Q: A tryptophan on one of the target's helices lies against the binder, amid a largely hydrophobic site. The target is a short-chain dehydrogenase/reductase from Chloroflexota: MSKTAGNATIVITGCSSGFGRVTTLHLARRGWQVFATVRREADAEQLLAEAKALGINGNLTPLLCDITDAAQVKALAEQVAAATPALTALLNNAGTAFAGPLELIDLDDLRAQFEINTIAHIGVTQALLPLLKEARGTIINVSSVNGRIPLPALGPYGASKFALEALSDSLRVELAPFGVRVVVIEPTSSPTGIWRTSMERARGKLEQYRGQGSPYERLLTVMEKSATRLAAGRGGFPPELFAQTVEKILRSPRPRTRYAVPPAMAWAMRLRYWLPDRFWDWQIRRSLRW

The starting design is a 94-residue minibinder: GKNYYPLALEEWLLASILKSVLEDVYKYYIRKGNFKHAKKFKKYIKKVKKLLKDNEKGKLDYDEFLDFMSDFFEYINDYYDEILKDLKEVFKDF

Folding the sequences together gives this model.
Amino acid sequence: MSKTAGNATIVITGCSSGFGRVTTLHLARRGWQVFATVRREADAEQLLAEAKALGINGNLTPLLCDITDAAQVKALAEQVAAATPALTALLNNAGTAFAGPLELIDLDDLRAQFEINTIAHIGVTQALLPLLKEARGTIINVSSVNGRIPLPALGPYGASKFALEALSDSLRVELAPFGVRVVVIEPTSSPTGIWRTSMERARGKLEQYRGQGSPYERLLTVMEKSATRLAAGRGGFPPELFAQTVEKILRSPRPRTRYAVPPAMAWAMRLRYWLPDRFWDWQIRRSLRW
Amino acid sequence: GKNYYPLALEEWLLASILKSVLEDVYKYYIRKGNFKHAKKFKKYIKKVKKLLKDNEKGKLDYDEFLDFMSDFFEYINDYYDEILKDLKEVFKDF
């Protein structure tokens, strides 16, 4: 049965920028009741101001929630339950990236990477699951192409997304008897605010690696250049394609278990599976001049 | 309008890997006399080279990149078992 009825409700995590913000506005314009998490009141105000400028009235509700804080996740679930008897969808989109060669990575950053991108999504899911069961709803977990194809200097990020994909597969089987669907969306990089947030968090660490006279200098330079371009709104697919893909999943009576964004990237992940590790490593090193 | 966005790092790496794969498989098809696939792979090599060059110059049309990716993988899908077997043969010793 289609989930496009006028009483459709969705929680989207991480909506201050990037995919979360674009998807929030997209779905709200199309009649969804959107509960959009942000971490700061100023971000809630900016989101509402943008919504008002687009003619969105009354069907977008920003909620303050740091998804890594169990008390705030509990409060989020209570606020949603007070507003709706059933939740049609959850988009676990909040996330960040900690970059650096694994030899140099701070293990607290590695732990935080898993906490934010993997563990916290399960916590949000647990808290909202009674409402999702009531609606026989859909959970969409935002992975990445890097959840199938790890890259050097993005090891913590890639690992966190690999873990999320494994958890999503388990959850999909476990929730099937309750009629709750689990879908993984696998975007490549897009010029979204996630890179600005990630870069701000990582900036001091990247400068520290550089200041040590690191033998990884060439690798760090390539990664920084890419991140800077994305943070400036340049490179990759337009984020509206992500929002359109989410809507396609939600309108489908039988969605697939995975969606690449752009769709052609599904074949890229298949190509990785077909080719030997040594060839992949050789070509990556050649492309990066590493 | 046109979307003149440079490729993200992942997209650029993928396109570079694809160019290398296409070049090696093309040579294999020439050696084996499979000129149908060789001709098609030669076209794809030209397209991916153009896209990478346009990207380097800041002139990449992102929709053209997406169209190339879609067209290429549609072709692979049409000949899936045959091309997968050949791919594994070409790269078996890496």

What are the comparisons based on?

A: The structures are computer models, and the effects on binding are predicted from them, not measured. Each mutant is built on the current lead, initially the starting design, and compared with it.

Q: How do L7T and N77I affect the binder's recognition of the target?

A: Predicted recognition suffers. Thr7, in a binder loop, gains a backbone hydrogen bond to target Arg229, but Ile77 gives up asparagine's contact with target Trp267. The binder's Glu10 also loses its hydrogen bond to target Asn146, and these losses may outweigh the gain.

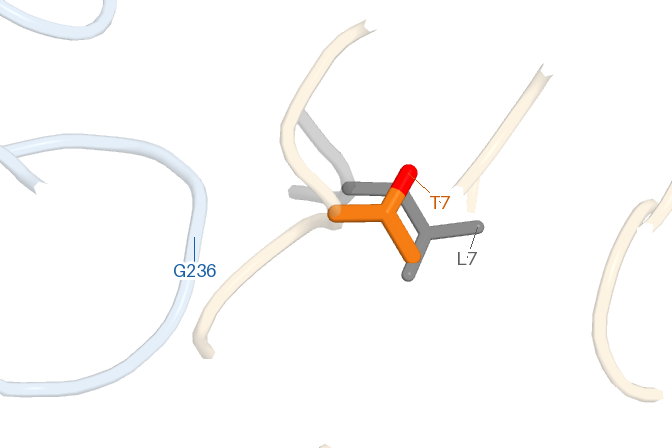
L7T near target Gly236, with the old side chain gray, the new one orange and the target's residues blue. In every panel, a dashed line is a polar contact in that particular model; a bond that most other predictions lack is treated as absent in the text.

Q: Do E10Q and F94G make the association less stable?

A: Yes, it is predicted to be less stable. Gln10 keeps the hydrogen bonds to target Asn146 and Ser189. At the binder's tail, glycine makes a backbone hydrogen bond but removes a ring that rests against target Pro276, Arg278, Phe279 and Trp282, probably the costlier change.

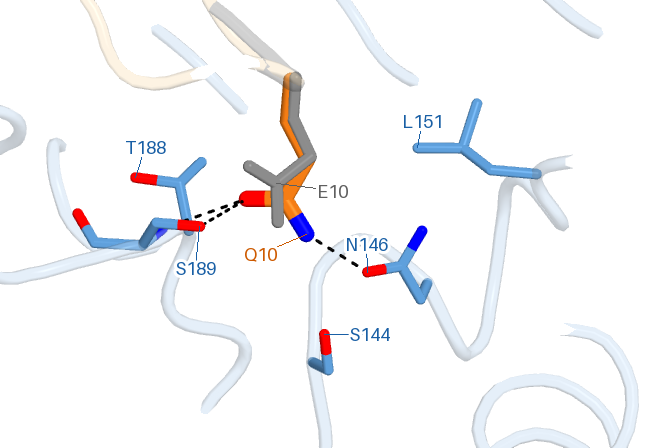
E10Q with target Asn146, Thr188 and Ser189.

Q: In the model, do L13V and L66V tighten or loosen the complex?

A: They loosen it. Leu13, in the binder's first helix, meets target Leu151 and Leu288, whereas the shorter valine hardly reaches the surface. Val66 still touches target Pro262, but binder Ser20 loses its hydrogen bond to target Gln283.

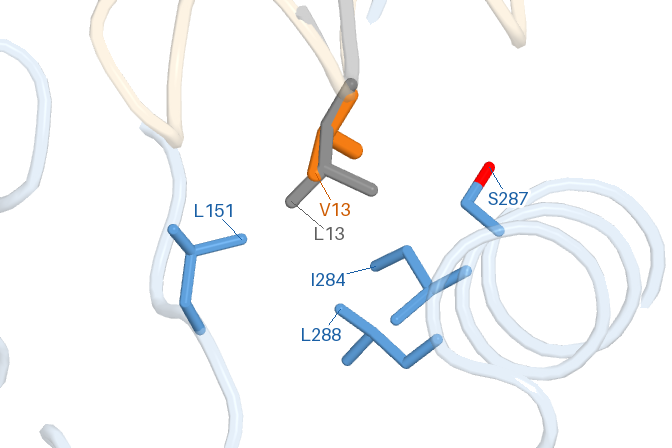
L13V among target Leu151, Ile284 and Leu288.

Q: What do Y5N and Y62L do to recognition?

A: It is expected to suffer. Binder position 5 only grazes the target either way. In the third helix, Tyr62 lies against target Gly236 and Phe237, while leucine retains only Phe237, suggesting that a flat ring covers this loop better.

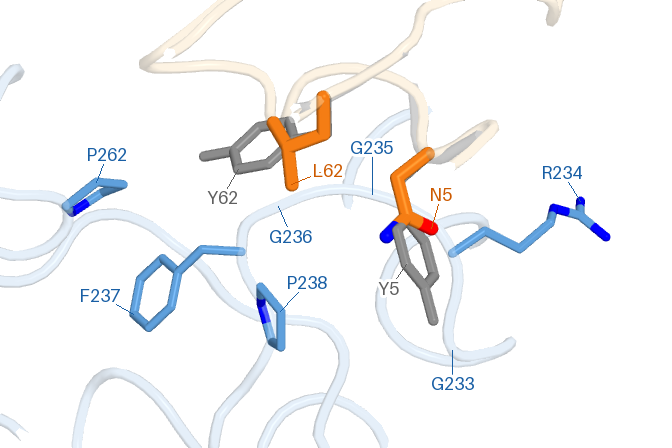
Y62L and Y5N beside target Gly235, Gly236 and Phe237.

Q: Is the association less stable with L14F and Y62Q?

A: Yes, modelled stability falls. Phe14 keeps target Ala268 and trades Met265 for Leu271. Gln62 leaves target Gly236 and Phe237, and although binder Tyr5 picks these up, the third helix also loses contacts with target Pro262 and Trp267.

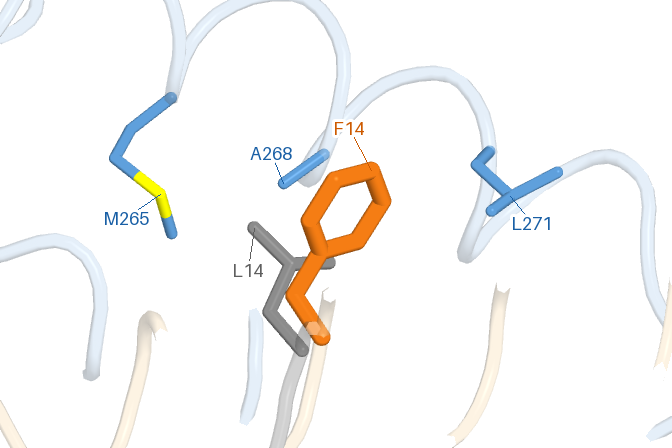
L14F with target Met265, Ala268 and Leu271.

Q: Do A8S and W12F tighten or loosen the modelled complex?

A: Neither; it is about the same. Phe12 rests on target Ser287 as tryptophan does, so the smaller ring seems sufficient. Ser8 only brushes target Ser189, which alanine sits against. The starting design remains the current lead.

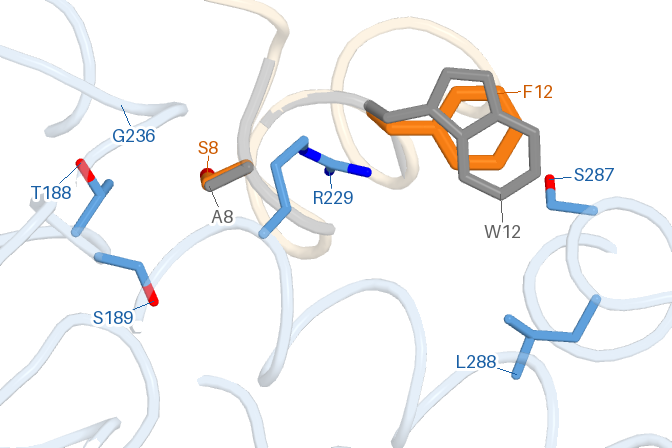
A8S and W12F near target Ser189 and Ser287.

Q: How does recognition respond to L9M and S20N?

A: It worsens in the prediction. Met9 keeps target Met223 and adds Val222, while Asn20 keeps the hydrogen bond to target Gln283 and adds contact with Arg286. Those gains don't explain the result. Losses elsewhere might: binder Ser16 drops its backbone hydrogen bond to target Gln283, and binder Phe91 leaves target Pro276.

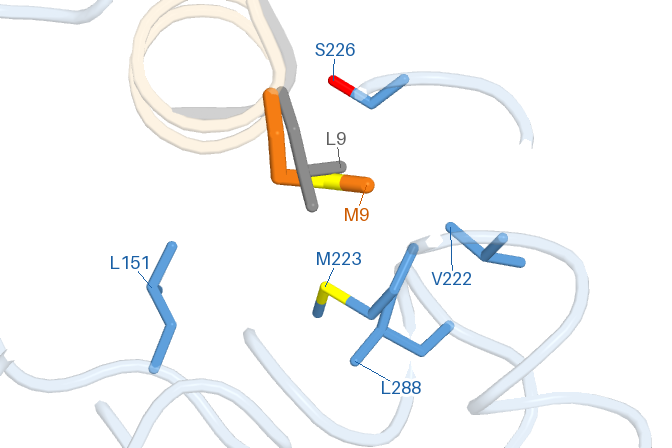
L9M beside target Val222 and Met223.

Q: Do F73I and F91V destabilise the association?

A: Yes, computed stability drops. Ile73 keeps target Trp267 and adds Ala264, but Val91 no longer reaches target Leu275, and binder Ile76 comes off target Trp274. Thinner packing along the third helix is a plausible cause.

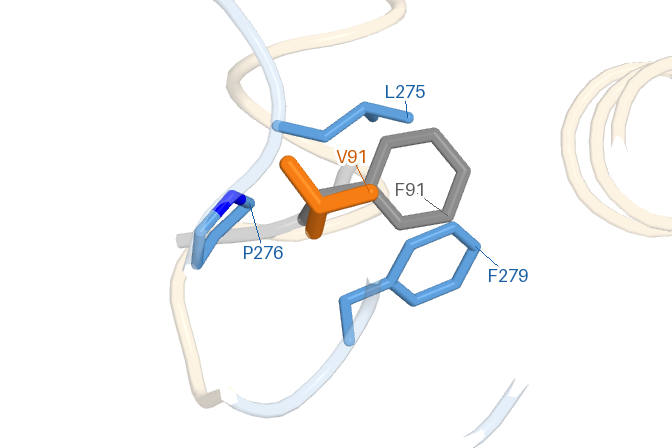
F91V with target Leu275, Pro276 and Phe279.

Q: Is the modelled complex tighter or looser with Y62F and F73G?

A: It is essentially unchanged, so neither edit is kept. Phe62 preserves the contacts with target Gly236 and Phe237, suggesting that the ring matters more than the hydroxyl. Gly73 all but loses target Trp267, but binder Leu18 now meets that ring and may compensate.

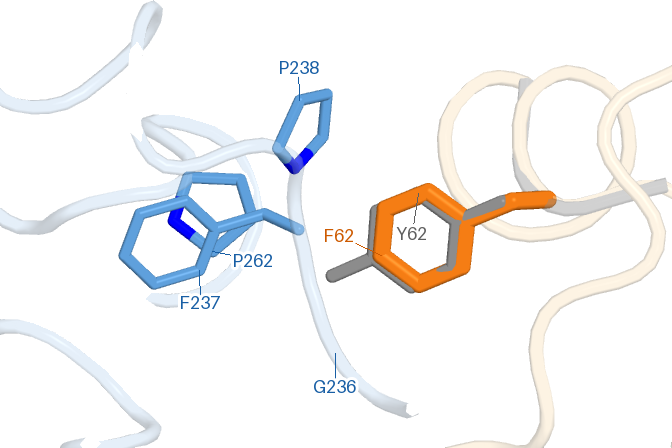
Y62F beside target Gly236 and Phe237.

Q: What is the effect of L14R and N77M on recognition?

A: Predicted recognition suffers badly. The model cannot place this mutant reliably, so its contacts are unknown. In the current lead, Asn77 touches target Trp267, and Leu14 sits against target Met265 and Ala268, a nonpolar patch where burying arginine's charge would probably be costly.

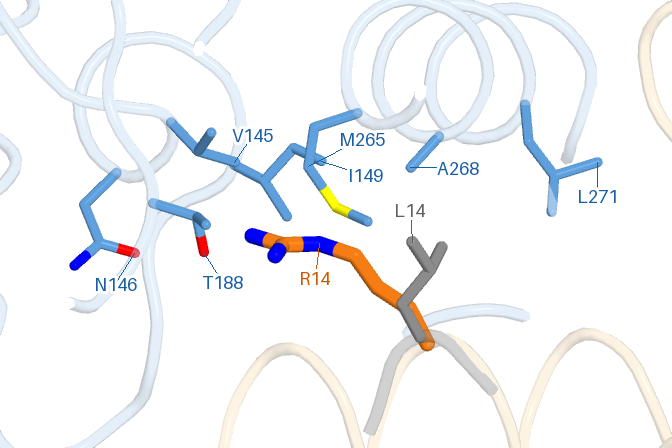
L14R with target Ile149, Met265 and Ala268.

Q: Do Y5R and F94W make the association less stable?

A: No, it is predicted to become more stable, and this mutant becomes the current lead. Where tyrosine only skims the target, Arg5 hydrogen-bonds to the backbone of target Gly236 and lies against Pro238. Trp94 meets the same target residues as phenylalanine, perhaps covering them more fully. Either edit, or both, could be responsible.

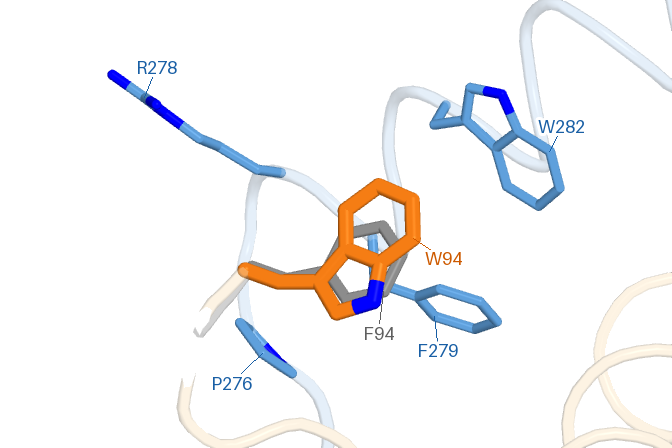
F94W with target Pro276, Arg278, Phe279 and Trp282.

Q: On that lead, do R5F and L13V tighten or loosen the complex?

A: They loosen it in the model. Phe5 touches target Gly235, but its side chain cannot replace arginine's hydrogen bond. Val13 again falls short, scarcely reaching target Leu151, Ile284 and Leu288, all of which leucine contacts.

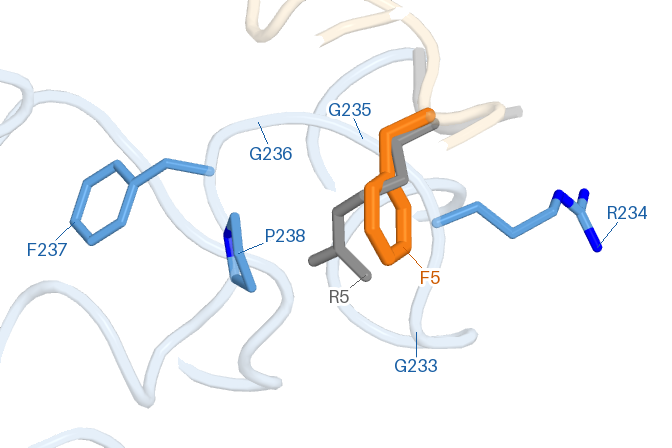
R5F near target Gly235, Gly236 and Pro238.

Q: How do E11R and E56D change recognition?

A: It is predicted to decline sharply. Binder position 56 has no lasting target contact either way, so suspicion falls on the charge reversal. Glu11 hydrogen-bonds to target Thr188, while the longer arginine lies against Gly236 and Met265 instead. Hydrogen bonds from binder Pro6 to target Gly236 and from binder Glu10 to target Asn146 also disappear.

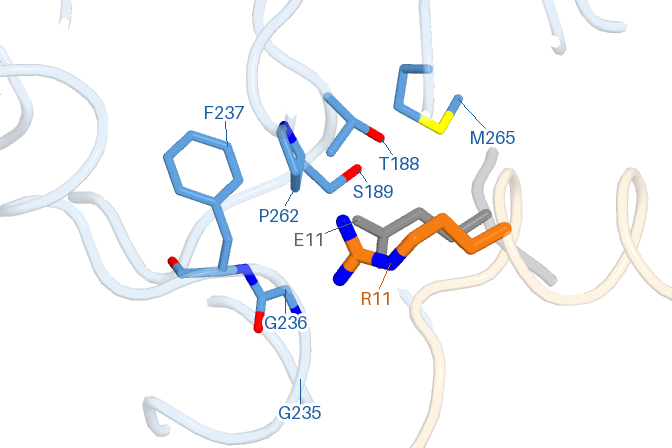
E11R with target Thr188, Gly236 and Met265.

Q: Does the association lose stability with S20T and F73G?

A: No, predicted stability rises, and both edits join the current lead. Threonine keeps serine's hydrogen bond to target Gln283 and, with an extra methyl group, also reaches Phe279 and Trp282. Gly73 largely vacates target Trp267, which binder Leu18 and Met69 now engage. F73G also appears in the neutral pairing with Y62F, which hints at Thr20 as the helpful edit without isolating it.

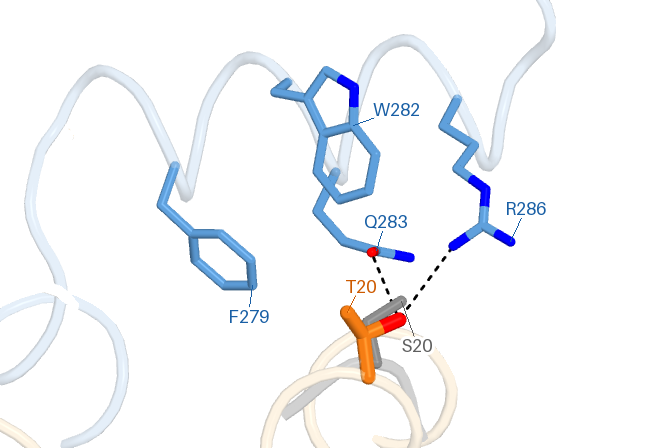
S20T beside target Phe279, Trp282 and Gln283.

Q: In the model, do L13I and F72V tighten or loosen the complex?

A: Neither; it stays about the same, and the current lead stands. Val72 still meets target Trp267. Ile13 keeps target Leu288 but loses Leu151 and Ile284, and the contacts don't clearly explain why that is tolerated.

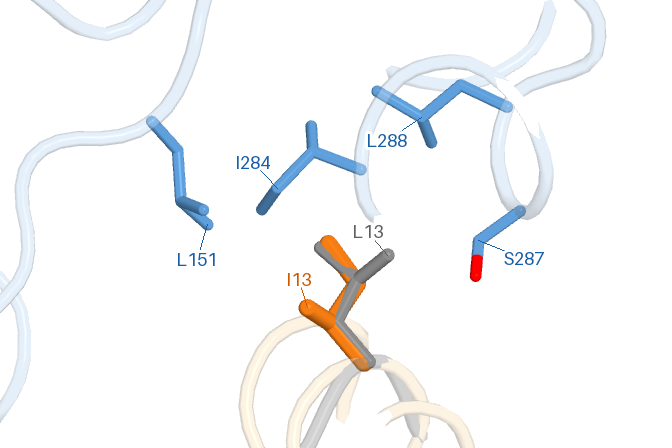
L13I among target Leu151, Ile284 and Leu288.

Q: Which design comes out best overall?

A: The one carrying Y5R, S20T, F73G and F94W. Its interface is modelled with confidence, and it is predicted to bind far better than the start: GKNYRPLALEEWLLASILKTVLEDVYKYYIRKGNFKHAKKFKKYIKKVKKLLKDNEKGKLDYDEFLDFMSDFGEYINDYYDEILKDLKEVFKDW

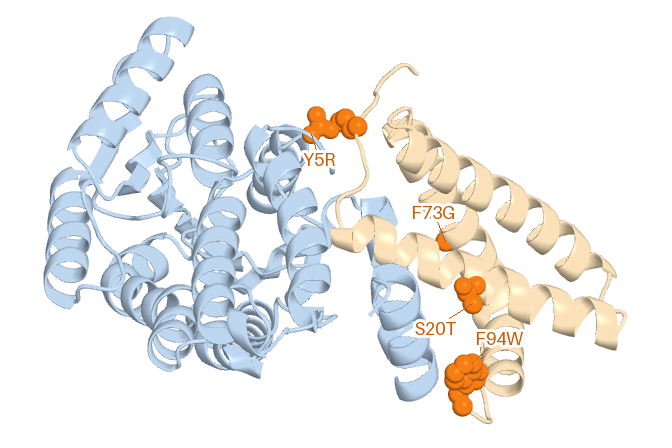
The final complex, with the target pale blue, the binder pale orange and the side chains that differ from the start as orange spheres.

Q: What does this target want from a binder?

A: The predictions favor broad hydrophobic packing with a few polar anchors, though paired edits make each position's preference an inference. On the binder's first helix, they favor a leucine-sized side chain at 13 and leucine at 14, facing target Leu151, Leu288 and Ala268. Binder Glu10 and Glu11 supply hydrogen bonds to target Asn146 and Thr188, while threonine at binder position 20 combines a bond to target Gln283 with nonpolar contact.

The target loop around Gly236 appears to suit arginine at binder position 5 and an aromatic ring at 62. The patch around target Phe279 suits large aromatics at binder positions 91 and 94. Position 73 can be small when its neighbours cover target Trp267.

The predictions argue most strongly against arginine at binder positions 11 and 14. They also disfavor valine at 13 or 91, and removing the ring at 62 or 94.